Student: The target is a TfoX/Sxy family protein from Phaeodactylibacter sp., possibly just one domain of it, and the binder is a nanobody.

The target sequence is: MEKNTTFANRENYLNYILGQLSELDNFTFRKMIGGIGFFRDELMFGAIIGGKLRFRASAACAEQCGTTSYLFDEWARQSCEVPENVIEDKAVLKSWAERSIALLERGKERA

The starting nanobody is: EVQLVESGGGLVQAGGSLRLSCVASGITSRHRVFAWYRQPPGNERDWVATIHSSSSMIADSVKGRFTVSRDNAKNTLYLQMNSLEPEDTATYYCWDAPDHIWGQGTLVTVSS

Co-folded model of the target and the binder:
Amino acid sequence: MEKNTTFANRENYLNYILGQLSELDNFTFRKMIGGIGFFRDELMFGAIIGGKLRFRASAACAEQCGTTSYLFDEWARQSCEVPENVIEDKAVLKSWAERSIALLERGKERA
Amino acid sequence: EVQLVESGGGLVQAGGSLRLSCVASGITSRHRVFAWYRQPPGNERDWVATIHSSSSMIADSVKGRFTVSRDNAKNTLYLQMNSLEPEDTATYYCWDAPDHIWGQGTLVTVSS
Repeated sequence: MEKNTTFANRENYLNYILGQLSELDNFTFRKMIGGIGFFRDELMFGAIIGGKLRFRASAACAEQCGTTSYLFDEWARQSCEVPENVIEDKAVLKSWAERSIALLERGKERA
Repeated sequence: EVQLVESGGGLVQAGGSLRLSCVASGITSRHRVFAWYRQPPGNERDWVATIHSSSSMIADSVKGRFTVSRDNAKNTLYLQMNSLEPEDTATYYCWDAPDHIWGQGTLVTVSS
């Protein structure tokens, strides 16, 4: 029987998210003001902000998510909250993370 | 079928050092994230450290005194504890993030 998944603080939620990302290779995380960032190399593809996991998304997808960042950064405006059903499925979560990473990598190449 | 066994706890004088070990079995290459927690007597478990294959994070209360590491050849995680203080007295647990499995814990007692 699975244990209670209550997330009373940021570090417990981080550990849960890291466990759910166990199939994703080649990323790091670091503490930041206001949250925790997830990086492949220097590209921030994800973050935990306000107790919620968010991944970088296209501008159209970010607007459809209906979440506007009040945390002063354009990164949050270009991201979407990751739904719980995605987080709960390690393979789907990996797929979402890789899509966000690919989006960022294409932007870098065009620049 | 992940199993975690902590060892290395004991009685130590304030200012001393201990190294805790957590031997993991039943793990695969996807088990890249583990954490250390501690439970002081009569209190809730508190987070101490997380290690992910290329990153780690240490609780502010022990930063500079504790370090976390792993030896993949031995499937063993370590918590090096230096400059121990009486408030570090607790049962220390390792935790497997992918499968949410706890070890049974090892008791550390720091005397003044």

Where do they meet?

Tutor: The site combines a helical face of the target, running from E11 to Q20, a loop including S22, D25 and F27, and a strand bearing T28, F29 and K31. The target's I36 and K90 also belong to it. Numbering is sequential along each chain, without an antibody scheme. Every structure and binding effect here is inferred by computation, not observed. Each trial is compared with the parent sequence, the best design up to that point.

Student: What does D to N at position 99 of the binder do?

Tutor: It ranks higher and joins the parent sequence. Neither side chain at this CDR3 position touches the target steadily. Elsewhere, the binder's H31 gains a hydrogen bond to the target's D25, while the binder's R32 loses its salt bridge to D25 and its bond to the backbone of L24. Removing a negative charge may help indirectly, but the contacts leave the gain unexplained.

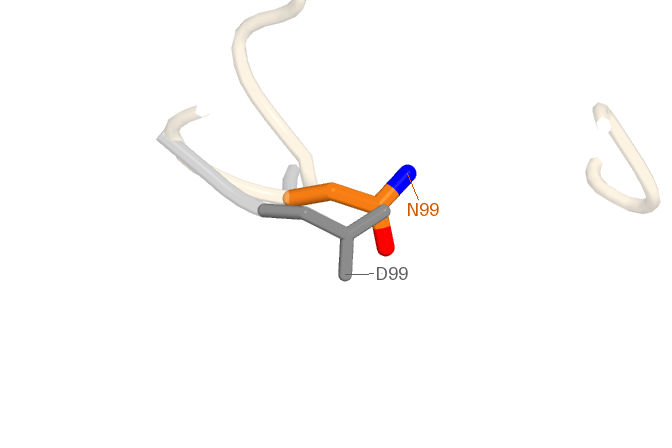
D to N at position 99, with the old side chain gray and the new one orange; target residues, blue in these close-ups, are too distant to appear. In every panel, a dashed line is a polar contact in that particular model; the text goes by what most predictions agree on, which may be fewer bonds.

Student: And S to Y at position 55, in CDR2?

Tutor: The modelled interface deteriorates. Serine rests against the target's F29 and hydrogen bonds to its backbone, whereas tyrosine only grazes it. The binder's H31, T50 and H52 also lose contacts with D25, N15 and L18, respectively. The ring is probably too bulky to sit so close to the strand.

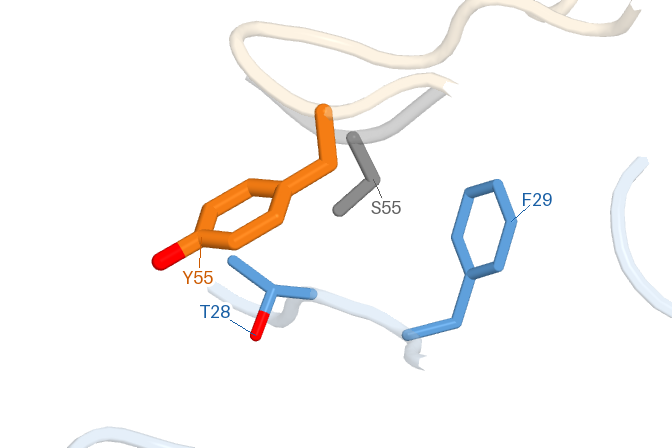
S to Y at position 55, beside the target's T28 and F29.

Student: What about S to V at position 56 together with H to L at position 100?

Tutor: The pair ranks about level, so the parent sequence stays. Position 56, in CDR2, only brushes the target's F29 either way. In CDR3, histidine lies against the target's Y16 and hydrogen bonds to Q20; leucine, which has no polar side-chain atoms, meets K3 instead. That new contact might offset the losses, though the effects of the two changes cannot be separated.

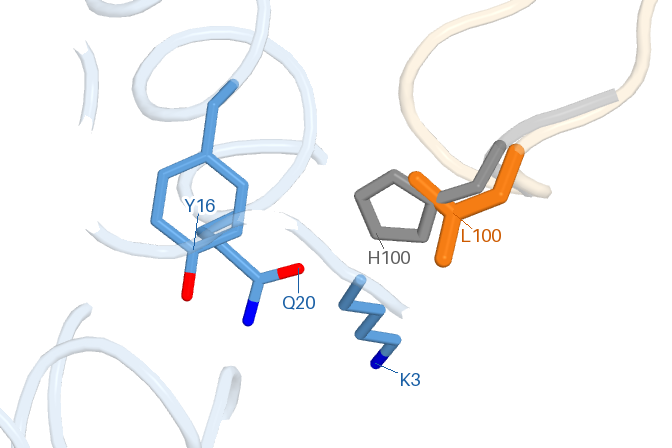
H to L at position 100, with the target's K3, Y16 and Q20.

Student: How does S to R at position 55 fare?

Tutor: It is predicted to weaken binding. Arginine keeps serine's contact and backbone hydrogen bond with the target's F29, but the binder's D60 loses its salt bridge to K31. Positive charge may be unwelcome near the target's R30 and K31, although size alone could account for both arginine and tyrosine.

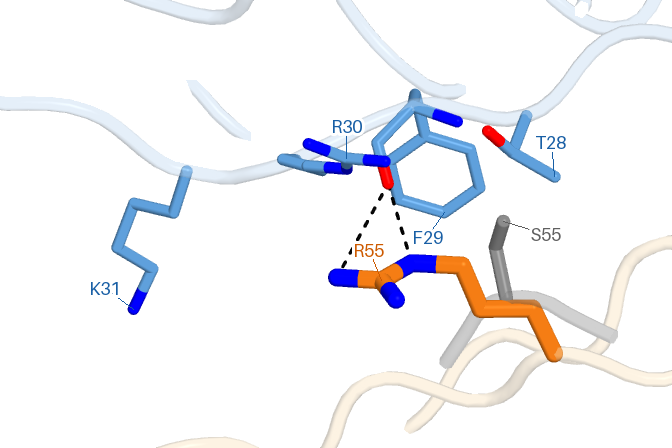
S to R at position 55, near the target's T28, F29, R30 and K31.

Student: What happens with A to L at position 35, in CDR1?

Tutor: The calculation disfavors it. Leucine presses against the target's N15, which alanine hardly reaches, but the binder's framework residue Y37 loses its hydrogen bond and packing with N12. The bond from the binder's H31 to D25 goes too. The extra bulk seems to disturb its neighbors' fit against the helix.

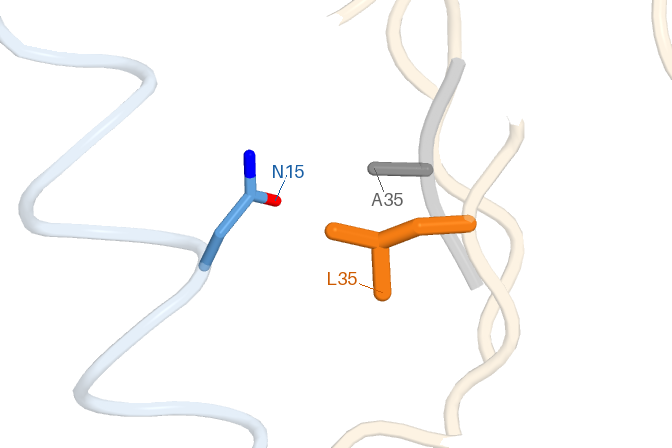
A to L at position 35, next to the target's N15.

Student: And P to A at position 98, in CDR3?

Tutor: The ranking is essentially unchanged, and proline stays. Alanine gives up the ring's contacts with the target's G19 and S22, and the binder's H100 slips off Y16. The hydrogen bond to the target's K90 survives, as it comes from the binder's backbone. The ring therefore appears dispensable.

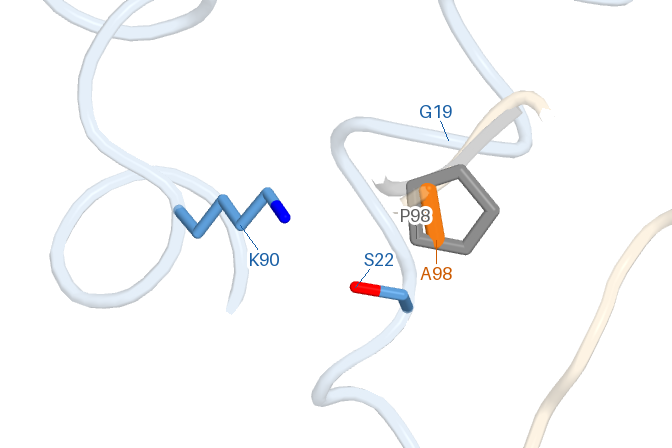
P to A at position 98, with the target's G19, S22 and K90.

Student: What comes of M to L at position 57, in CDR2?

Tutor: The score shows no real difference, so it is not adopted. Methionine nestles against the target's L14 and F29, while leucine leans on K31. Lysine has a long hydrocarbon stem, so one nonpolar contact may be standing in for another.

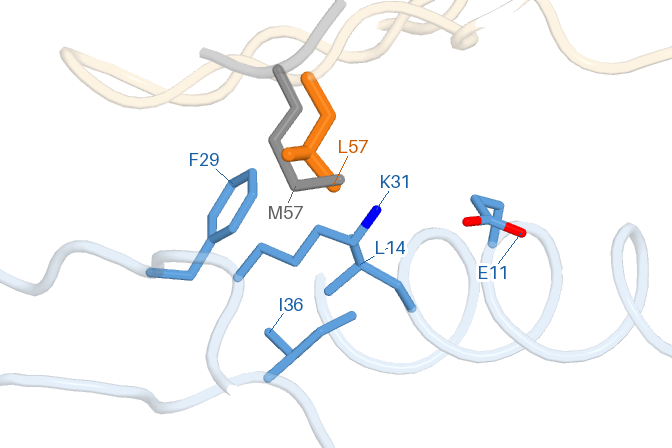
M to L at position 57, among the target's E11, L14, F29, K31 and I36.

Student: How about T to S at position 50 with M to I at position 57?

Tutor: That ranks far lower. In the parent sequence, T50 of CDR2 touches and hydrogen bonds to the target's N15, and M57 covers L14 and F29. The variant has no reliably predicted placement, so its contacts cannot be read. Losing threonine's methyl group or branching near the backbone at 57 could spoil the fit, but neither can be singled out.

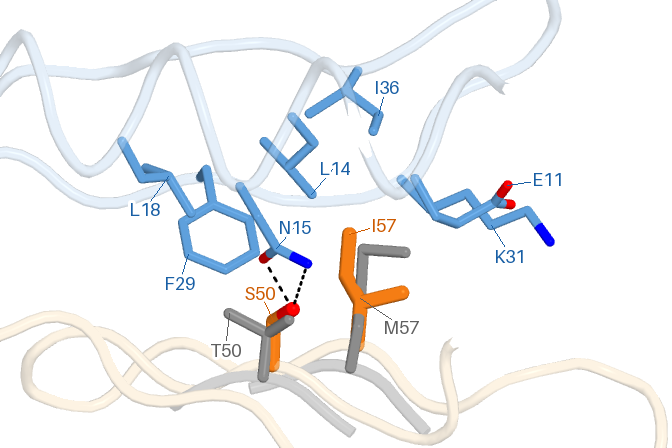
M to I at position 57 and T to S at position 50, with target residues including L14, N15, L18 and F29.

Student: What about A to N at position 35 with H to T at position 100?

Tutor: The modelled interface deteriorates sharply. Asparagine gains a hydrogen bond to the target's N15, but threonine keeps neither of histidine's contacts with Y16 and Q20. The binder's Y37, T50 and H52 also lose their packing against N12, N15 and L18, respectively. Crowding at 35 would fit the leucine result, though threonine may contribute as well.

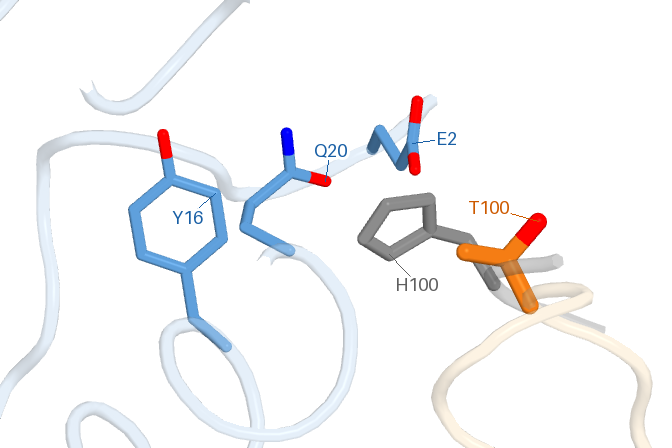
H to T at position 100, with the target's E2, Y16 and Q20.

Student: What does S to K at position 54 do?

Tutor: It is neither favored nor disfavored, and serine remains. Both residues at this CDR2 position merely skim the target's T28. The binder's S55 gains contact with T28 while its H100 loses Y16. The lysine probably finds room in solvent.

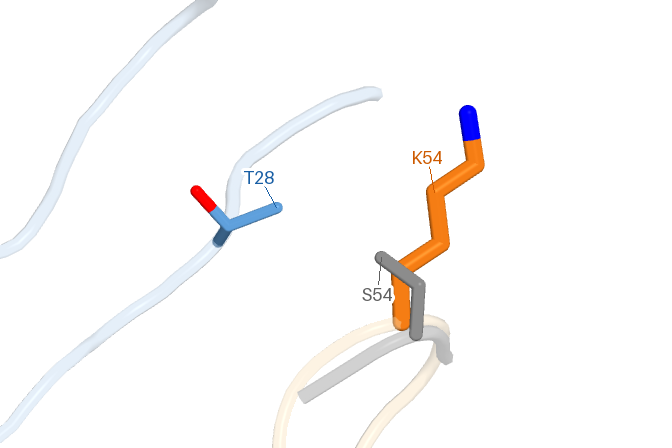
S to K at position 54, beside the target's T28.

Student: And A to L at position 97, in CDR3?

Tutor: It ranks about the same and is not kept. Alanine lightly touches the target's N15 and G19, and leucine settles against N15. The binder's S55 gains T28, but its T50, H52 and H100 lose packing with N15, L18 and Y16, respectively. The larger side chain seems to redistribute contact without a net benefit.

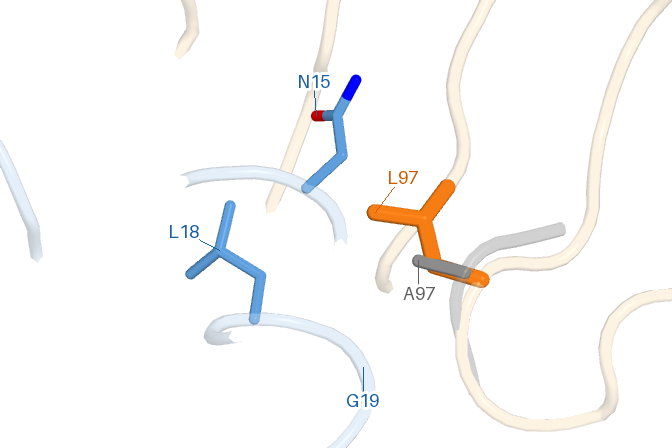
A to L at position 97, with the target's N15, L18 and G19.

Student: How does S to M at position 56 compare?

Tutor: Predicted binding holds steady, as does the parent sequence. Despite its length, methionine has the same glancing contact with the target's F29 as serine, suggesting that this side chain points away from the site.

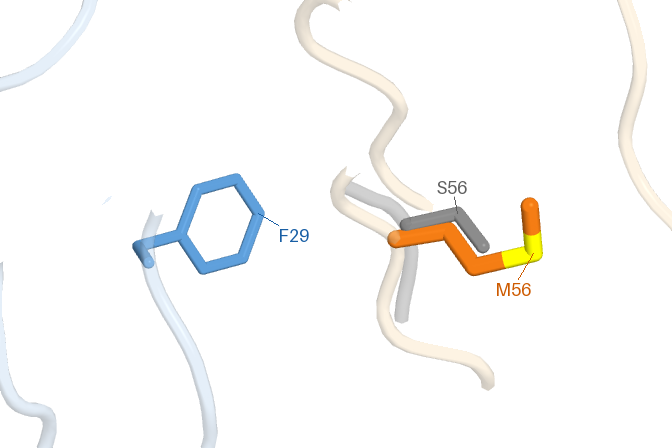
S to M at position 56, near the target's F29.

Student: What about V to A at position 33 with P to A at position 98?

Tutor: The pair is superior by the score, and both changes enter the parent sequence. In CDR1, alanine still contacts the target's L18, as valine does. Position 98 again sheds G19 and S22 but keeps its backbone bond to K90. The binder's T50 gains contact with F29, while its H31 loses the bond to D25. Since the change at 98 is neutral alone, the gain likely comes from position 33 or the combination. A smaller side chain there may let CDR2 settle closer.

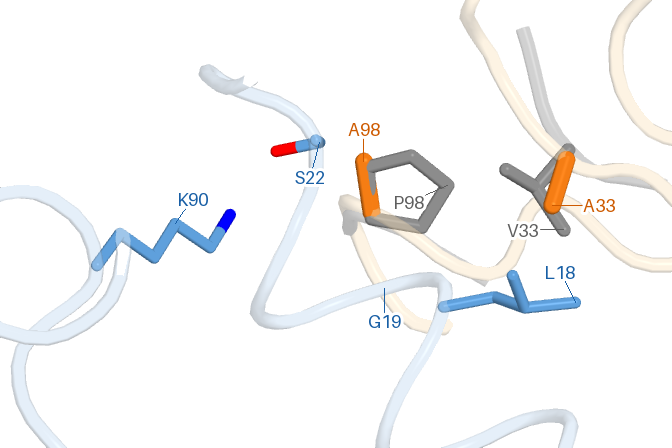
P to A at position 98 and V to A at position 33, with the target's L18, G19, S22 and K90.

Student: What happens with S to N at position 53, in CDR2?

Tutor: The ranking hardly moves, so serine stays. Asparagine reaches the backbone of the target's F27 with a hydrogen bond, where serine makes only faint contact. Such a bond may do little more than replace one to water.

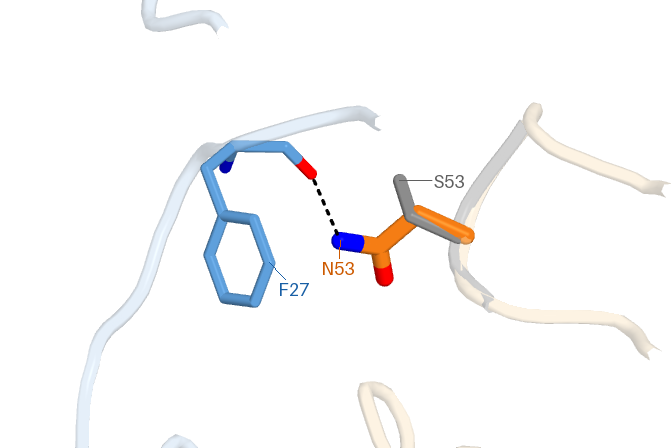
S to N at position 53, next to the target's F27.

Student: And S to N at position 56?

Tutor: The modelled interface is no better or worse, and the change is dropped. Asparagine only brushes the target's F29, like serine, valine and methionine, so this position seems indifferent to polarity.

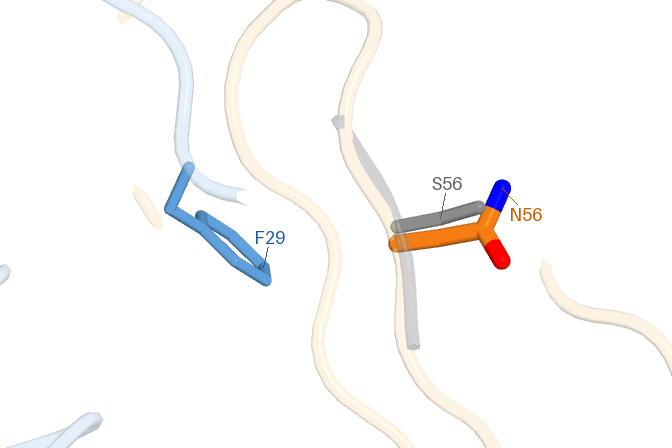
S to N at position 56, near the target's F29.

Student: What does H to K at position 100 do?

Tutor: It is predicted to strengthen binding and is carried forward. In this parent sequence, histidine has only slight contact with the target's Y16 and Q20. Lysine lies against Y16 and hydrogen bonds to Q20, although the binder's W95 loses contact with N15. A flexible hydrocarbon stem ending in a hydrogen bond donor plausibly suits an aromatic ring beside an amide.

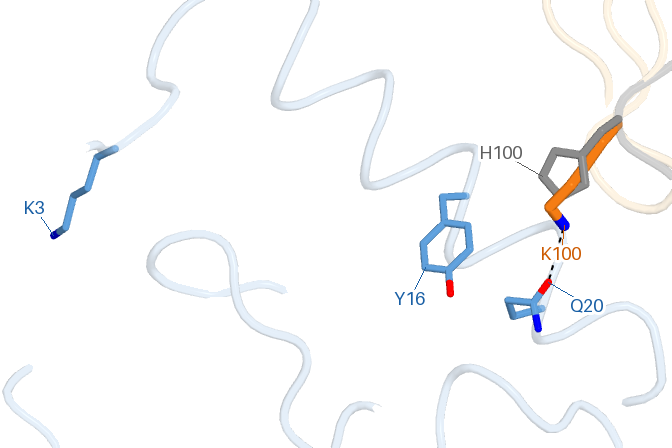
H to K at position 100, with the target's K3, Y16 and Q20.

Student: How does M to N at position 57 fare?

Tutor: It is inferior by the score, so methionine stays. Methionine now spans the target's E11, L14, F29 and K31, while asparagine retains only F29. A short polar group probably cannot cover this largely nonpolar surface, where leucine is tolerated.

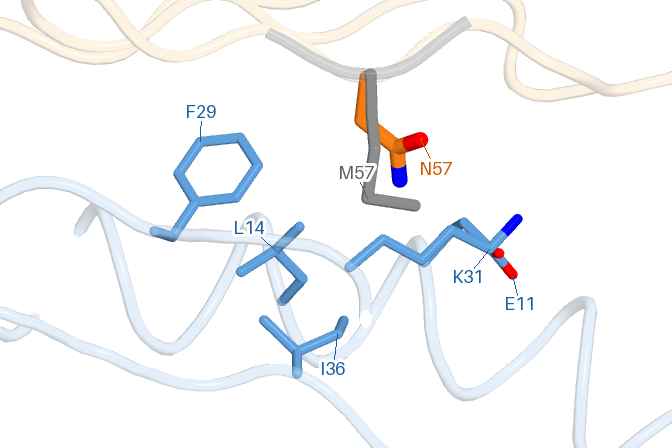
M to N at position 57, among the target's E11, L14, F29, K31 and I36.

Student: Which design is best overall?

Tutor: The one carrying V to A at position 33, P to A at position 98, D to N at position 99 and H to K at position 100. It ranks far higher than the start, and its interface is predicted with confidence.

Its sequence is: EVQLVESGGGLVQAGGSLRLSCVASGITSRHRAFAWYRQPPGNERDWVATIHSSSSMIADSVKGRFTVSRDNAKNTLYLQMNSLEPEDTATYYCWDAANKIWGQGTLVTVSS

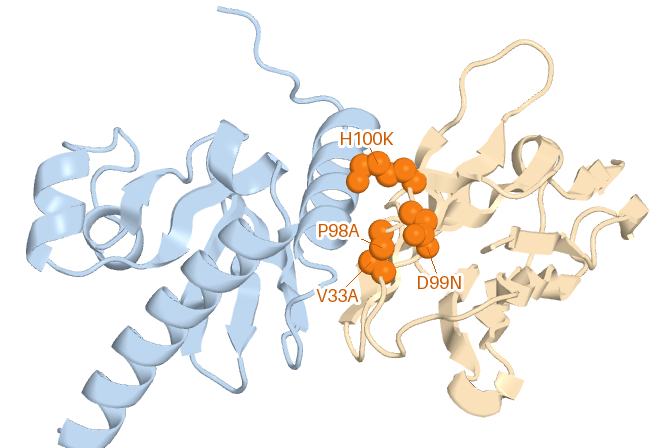
The final complex, with the target pale blue, the binder pale orange and side chains that differ from the start as orange spheres.

Student: So what does this target want from a binder?

Tutor: The predictions favor a close fit across the helix and the neighboring strand. On the helix, the binder's aromatic W47 meets E11, its Y37 offers hydrogen bonds to N12 and N15, and its T50 bonds to N15 while touching F29. The binder's H52 ring lies against L18, F27 and F29, with a small alanine at 33 also meeting L18.

Along the strand, they favor a small serine at binder position 55, bonding to the backbone of F29, and a long nonpolar side chain at 57. In CDR3, they favor asparagine over aspartate at 99 and lysine at 100 for the target's Y16 and Q20, while position 98 holds K90 through its backbone. Binder positions 53, 54 and 56 tolerate the changes tried without gain.

The calculations argue against bulk at binder positions 35 and 55, a short polar residue at 57, and pairing serine at 50 with isoleucine at 57. They give little reason to add a contact that displaces those around it.